# Nanobody substitutions against a Streptomyces allene oxide cyclase barrel-like domain-containing protein

Target sequence: MQQTRFSANSEGSPAQGDRTVFRSLLFDTDDKNQVGETDGTCTTTTVENGGAEECVVTYTLAGGRLSVQGMVFGVLTTGRPTLPPPSFDNAITGGTGEFDQARGQVHADTIGTGKRRCTIDLDR

Starting nanobody, numbered sequentially like the target: QVQLQESGGGLVQAGGSLRLSCAASGQTRNIIRMGWFRQAPGKEREFVALIELISGKTYYADSVQGRFTISRDNAETTVYLQMNSLKPEDTAVYYCAAKLLFSLLNSNGYDYWGQGTQVTVSS

All structures and binding effects here were predicted by computation, not measured in experiments.

## L104->F/L105->Q

We begin in the binder's CDR3, where L104 lay against target N33 and L105 against target V35. The predicted effect of replacing both was negative. No reliable pose emerged, though polar glutamine may have been a poor partner for valine.

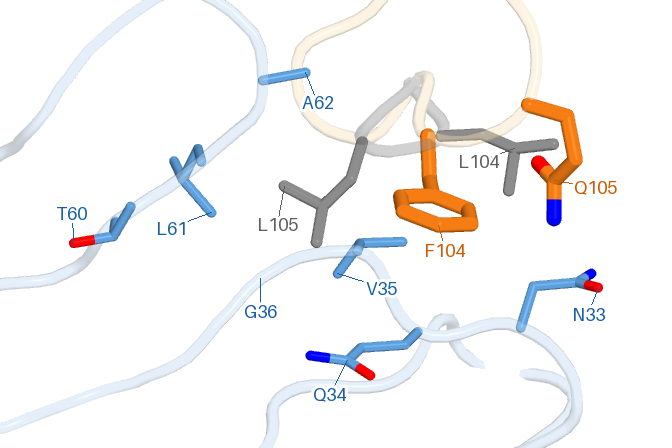
L104->F/L105->Q near target N33, V35 and L61, with old side chains gray, new ones orange and target residues blue. These views use one predicted model apiece and draw its polar contacts as dashes; the description keeps to bonds found in a majority of the models.

## I31->L/I54->D

In CDR1, I31 made a backbone hydrogen bond with target R124, while CDR2's I54 nestled against target F99, A102 and L122. This design ranked worse, and its placement was uncertain. Putting a charge into that hydrophobic patch was a plausible cost.

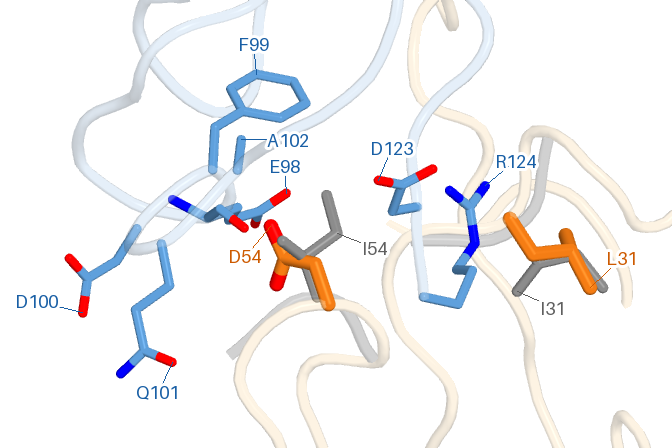
I31->L/I54->D overlaid on the earlier pose, near target F99, A102 and R124.

## R29->Q/L105->Y

CDR1's R29 formed a salt bridge with target D121 and a backbone hydrogen bond with R124; L105 touched target V35. The pair was predicted to impair binding, so the starting design remained the baseline. Glutamine could not supply that salt bridge, but without a trustworthy pose the cause stayed open.

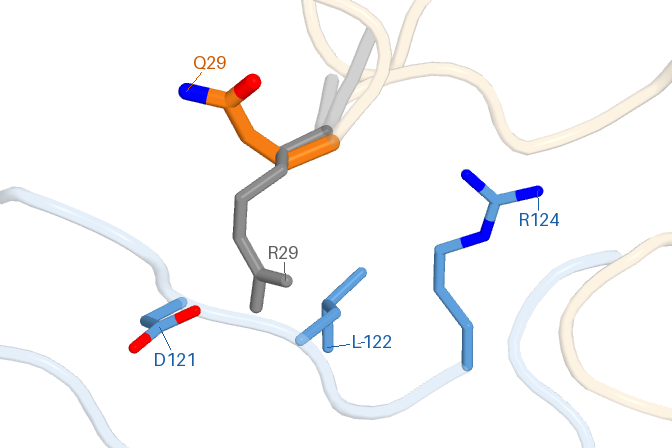
R29->Q beside target D121, L122 and R124.

## T28->S/E52->L

T28 in CDR1 had no stable contact, whereas E52 in CDR2 pressed against target E98, acid against acid. These substitutions were predicted to be beneficial and became the baseline. S28 still had no steady partner, and L52 kept the packing on E98. Relief of charge repulsion was the likely reason, although neither change was tried alone.

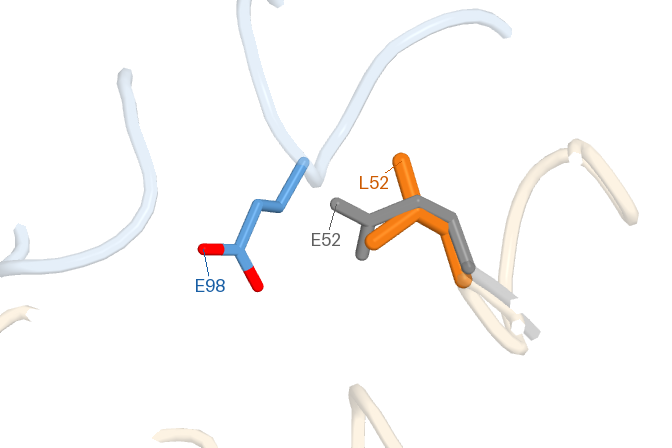
E52->L beside target E98.

## L104->P/L105->Y

Back in CDR3, L104 touched target N33. L105 now rested on target Q34, V35, G36 and L61, with a backbone-to-backbone hydrogen bond to Q34. Changing both was predicted to be neutral, and the baseline stayed. P104 only grazed target Q34, V35 and A62, while Y105 kept leucine's contacts and added T60. Small gains and losses may have cancelled.

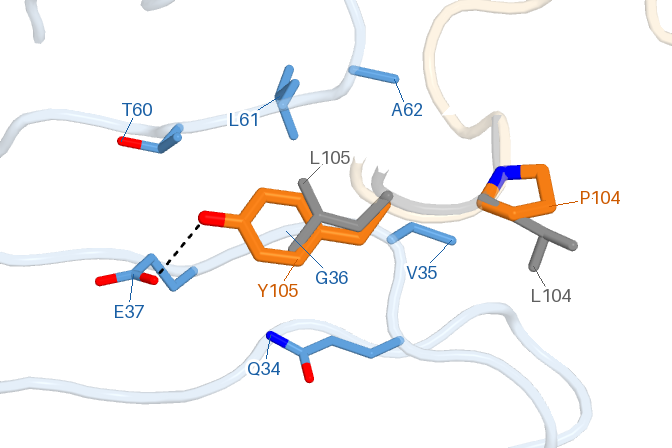
L104->P/L105->Y near target Q34, V35, T60 and A62.

## F102->Y/L105->F

F102, also in CDR3, lay against target V35, L61 and I120, and L105 covered the patch around target V35. The design ranked better, and both substitutions were carried forward. Y102 gave up V35 and L61 but kept I120 and hydrogen-bonded to its backbone. F105 extended to target E37 and T60, and binder K99 gained a hydrogen bond to the target's A62 backbone. Either the new bonds or the broader packing could have helped.

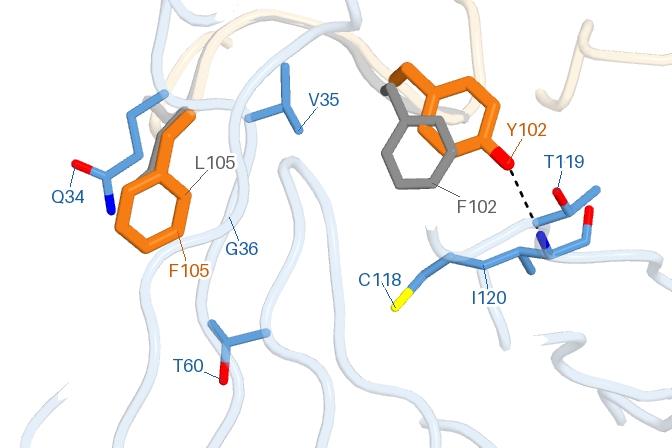
F102->Y/L105->F near target V35, T60 and I120.

## L100->D/L104->P

Within CDR3, L100 had no lasting target contact and L104 touched target N33. The predicted effect was positive, giving us a new baseline. Yet D100 found no partner, and P104 merely brushed target Q34, V35 and A62. The contacts did not explain the gain; perhaps the loop's shape mattered.

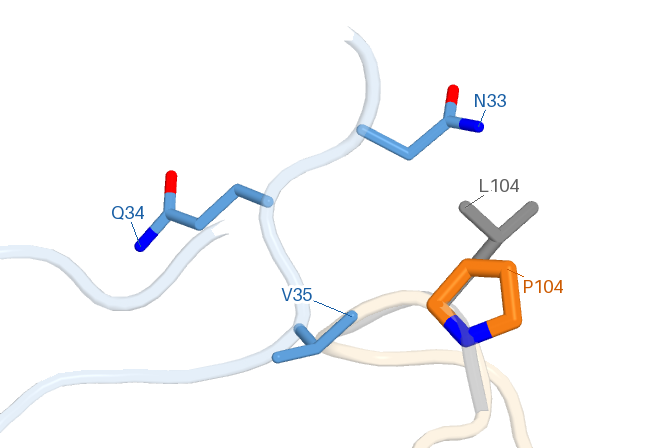
L104->P near target N33, Q34 and V35.

## R33->Q/S55->G

R33 in CDR1 formed a salt bridge with target E98, and S55 in CDR2 sat against target D100 and Q101. Replacing them was predicted to be deleterious. Both new residues hardly reached those partners, so the lost charge pair, the lost packing or both were probably responsible.

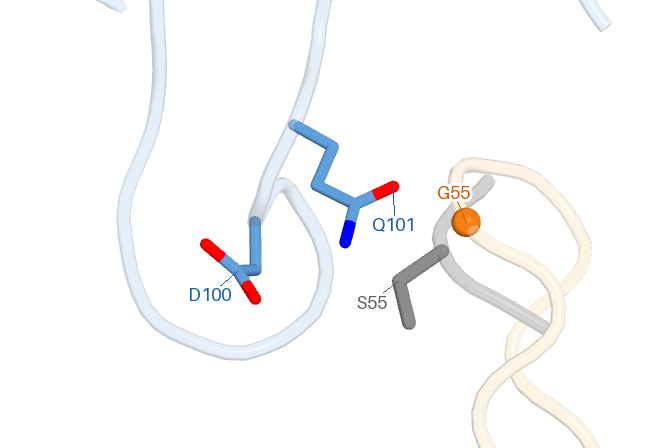
S55->G beside target D100 and Q101.

## S28->V/F105->Y

Binder S28 had no steady partner, while F105 covered target Q34, V35, G36, T60 and L61. This design ranked level with the baseline and was not kept. V28 skimmed target R124, and Y105 reproduced phenylalanine's contacts, suggesting that its hydroxyl added little.

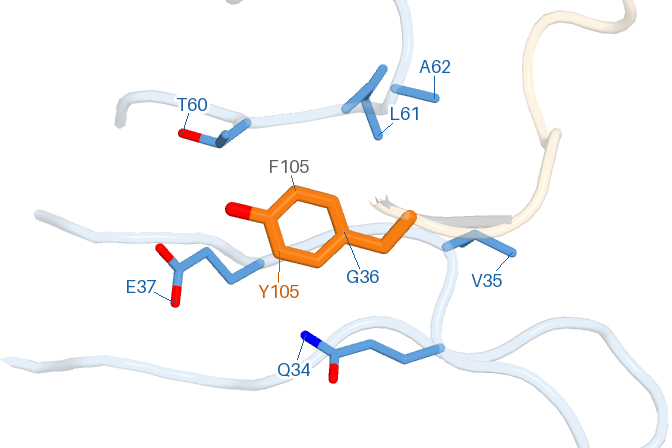
F105->Y against target Q34, V35, G36, T60 and L61.

## S28->T/F105->L

Here the same two binder positions, one free and one on the target's V35 patch, returned to their starting residues. The predicted effect was negligible, leaving the baseline in place. T28 just reached target R124, and L105 matched phenylalanine's contacts. This hinted that E52->L and F102->Y had mattered more than the substitutions accompanying them.

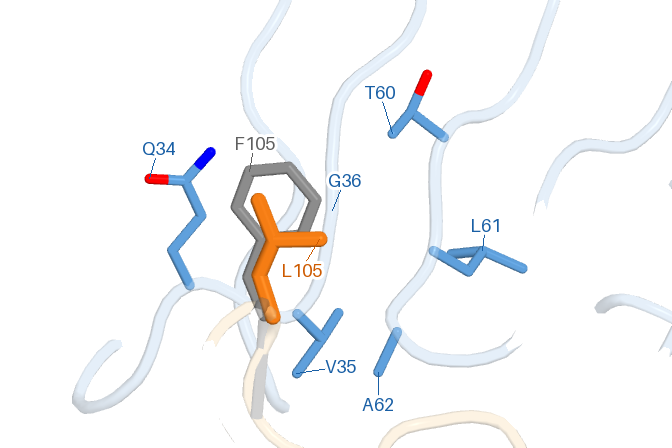
F105->L against target Q34, V35, G36, T60 and L61.

## R33->F

Now binder R33, the salt-bridge partner of target E98, was changed on its own. Phenylalanine was predicted to impair binding. It lay against E98 but could not pair with the charge, and binder K57 also lost its salt bridge to target D100. Packing alone apparently could not replace the electrostatic attraction.

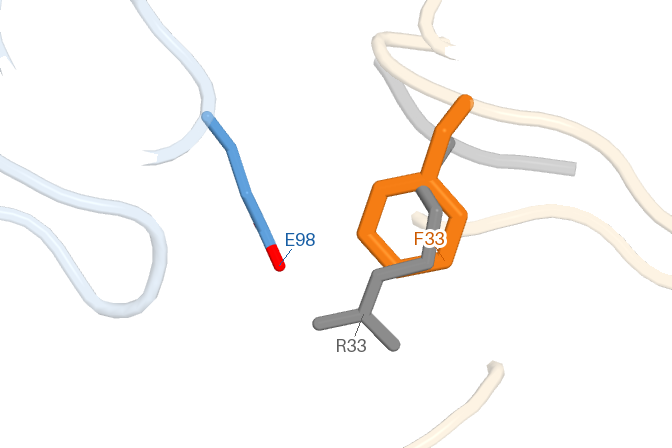
R33->F beside target E98.

## S103->T

S103 in CDR3 made only glancing contact with target V35 and A62. Threonine was predicted to be neutral and was not adopted. It touched the same residues just as lightly, so the extra methyl seemed to find little to do.

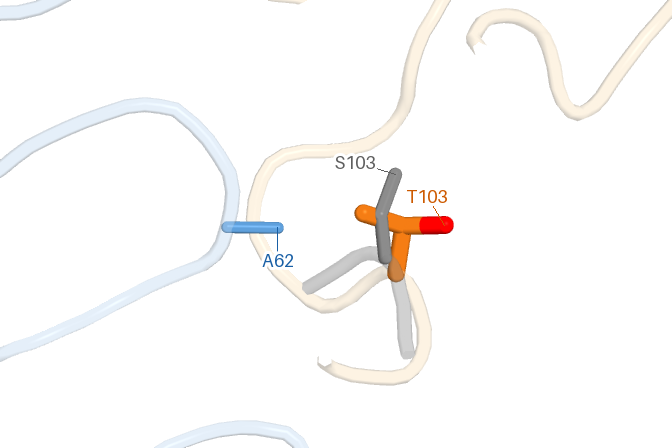
S103->T near target A62.

## S103->F

A much larger side chain then replaced binder S103 at its faint contact with target V35 and A62. The design ranked about the same, and serine stayed. The ring did settle against A62, but this position appeared to contribute little.

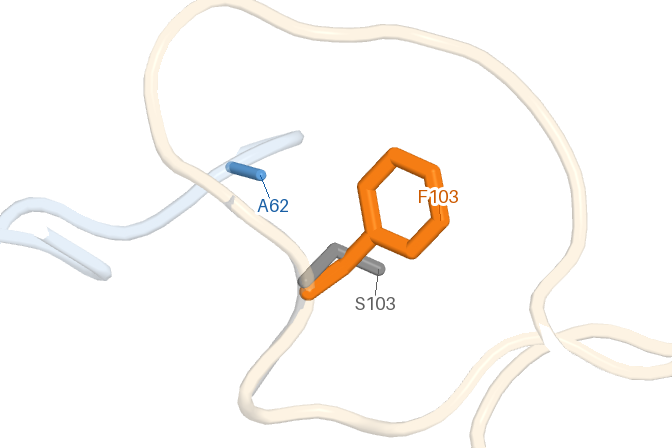
S103->F near target A62.

## S28->D/L52->Y

Binder S28 lacked a stable contact, and L52 leaned on target E98. Together the substitutions were predicted to be neutral, so neither was kept. Y52 still lay against E98, suggesting room for a ring. D28 and framework N74 gained backbone hydrogen bonds with target R124 while binder R29 lost its own, possibly an even trade.

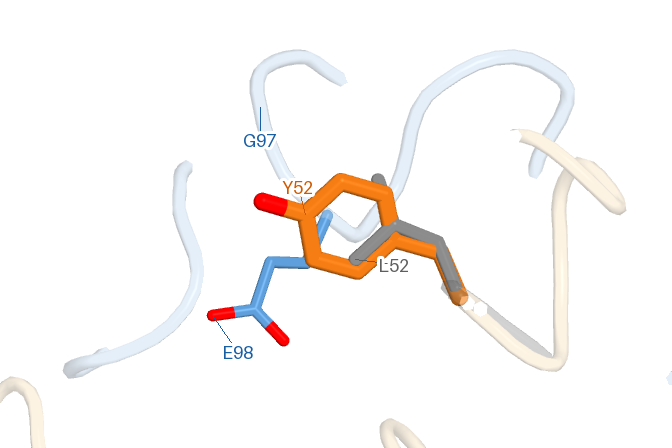
L52->Y beside target G97 and E98.

## R33->F/Y102->F

Binder R33 paired with target E98, and Y102 both touched target I120 and hydrogen-bonded to its backbone. The predicted effect of two phenylalanines was strongly negative, and no dependable pose was found. Since R33->F alone had cost less, removing the tyrosine hydroxyl probably added to the damage.

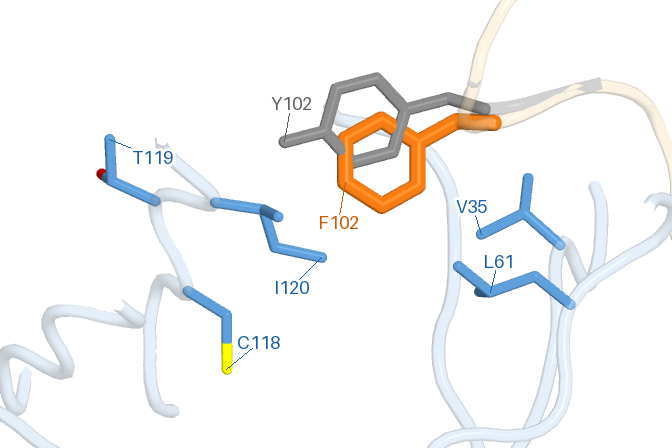
Y102->F near target V35, L61 and I120.

## R33->K

Lysine next replaced binder R33 in the salt bridge with target E98. It was predicted to improve binding and joined the baseline. K33 kept the bridge and also packed against E98, while framework N74 gained contacts with target R124. Unlike glutamine or phenylalanine, lysine preserved the charge, and its slimmer tip may have fitted better than arginine's.

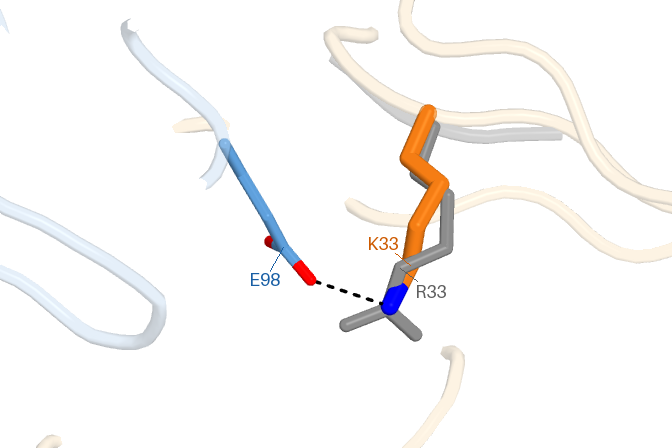
R33->K beside target E98.

## L52->F/I54->M

In CDR2, L52 rested on target E98 and I54 on target F99, A102 and L122. This design ranked far worse and was dropped. With no credible pose, the reason was uncertain. Tyrosine had been tolerated at 52, which cast some suspicion on the loss of isoleucine's compact, branched shape.

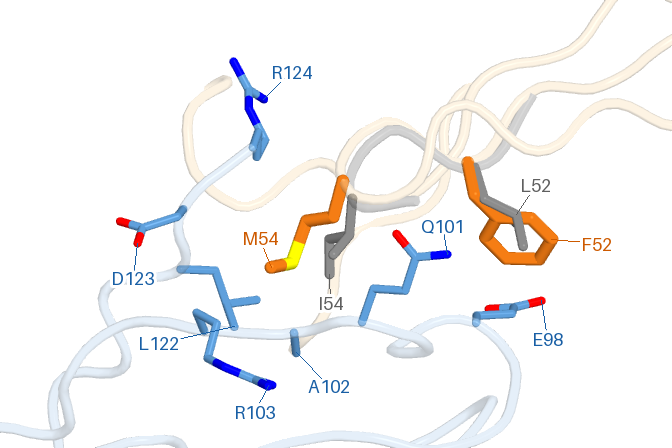
L52->F/I54->M overlaid on the earlier pose, near target E98, A102 and L122.

## What the predictions favored

The best design carried T28->S/R33->K/E52->L/L100->D/F102->Y/L104->P/L105->F. It ranked far better than the start, with a confidently predicted interface.

Final sequence: QVQLQESGGGLVQAGGSLRLSCAASGQSRNIIKMGWFRQAPGKEREFVALILLISGKTYYADSVQGRFTISRDNAETTVYLQMNSLKPEDTAVYYCAAKDLYSPFNSNGYDYWGQGTQVTVSS

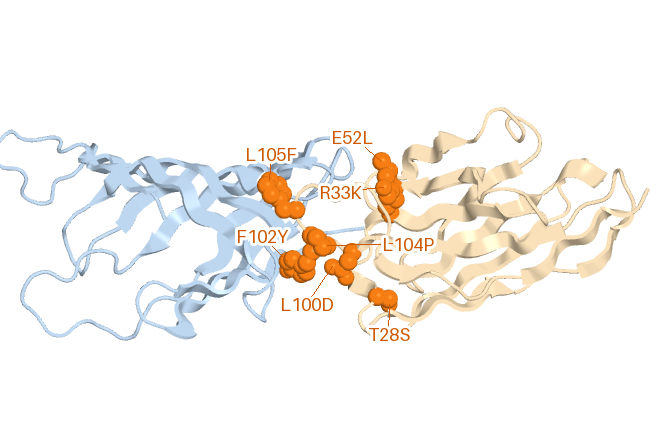
The final complex, with the target pale blue, the binder pale orange and side chains that differ from the start as orange spheres.

So what did this target want? Around its acidic E98 and D100, the predictions favored positive charge, supplied by binder K33, K99 and K57, with an uncharged neighbor such as leucine at 52.

The target's hydrophobic F99, A102, I120 and L122 were covered by binder I32, I54, L101 and Y102, with tyrosine apparently preferred at 102 for its hydrogen bond to the I120 backbone. The patch around target V35 accepted leucine, phenylalanine or tyrosine at binder 105, each making a backbone bond to Q34. Target R124 was held by hydrogen bonds from CDR1 and the framework. Binder positions 28 and 103 were permissive, and D100/P104 was favored as a pair for unclear reasons.

The predictions argued against removing the positive charge at binder 33 or placing an acid at 52. More tentatively, because these changes came only in pairs, they also disfavored glutamine at 29 or 105, glycine at 55, and any departure from isoleucine at 54.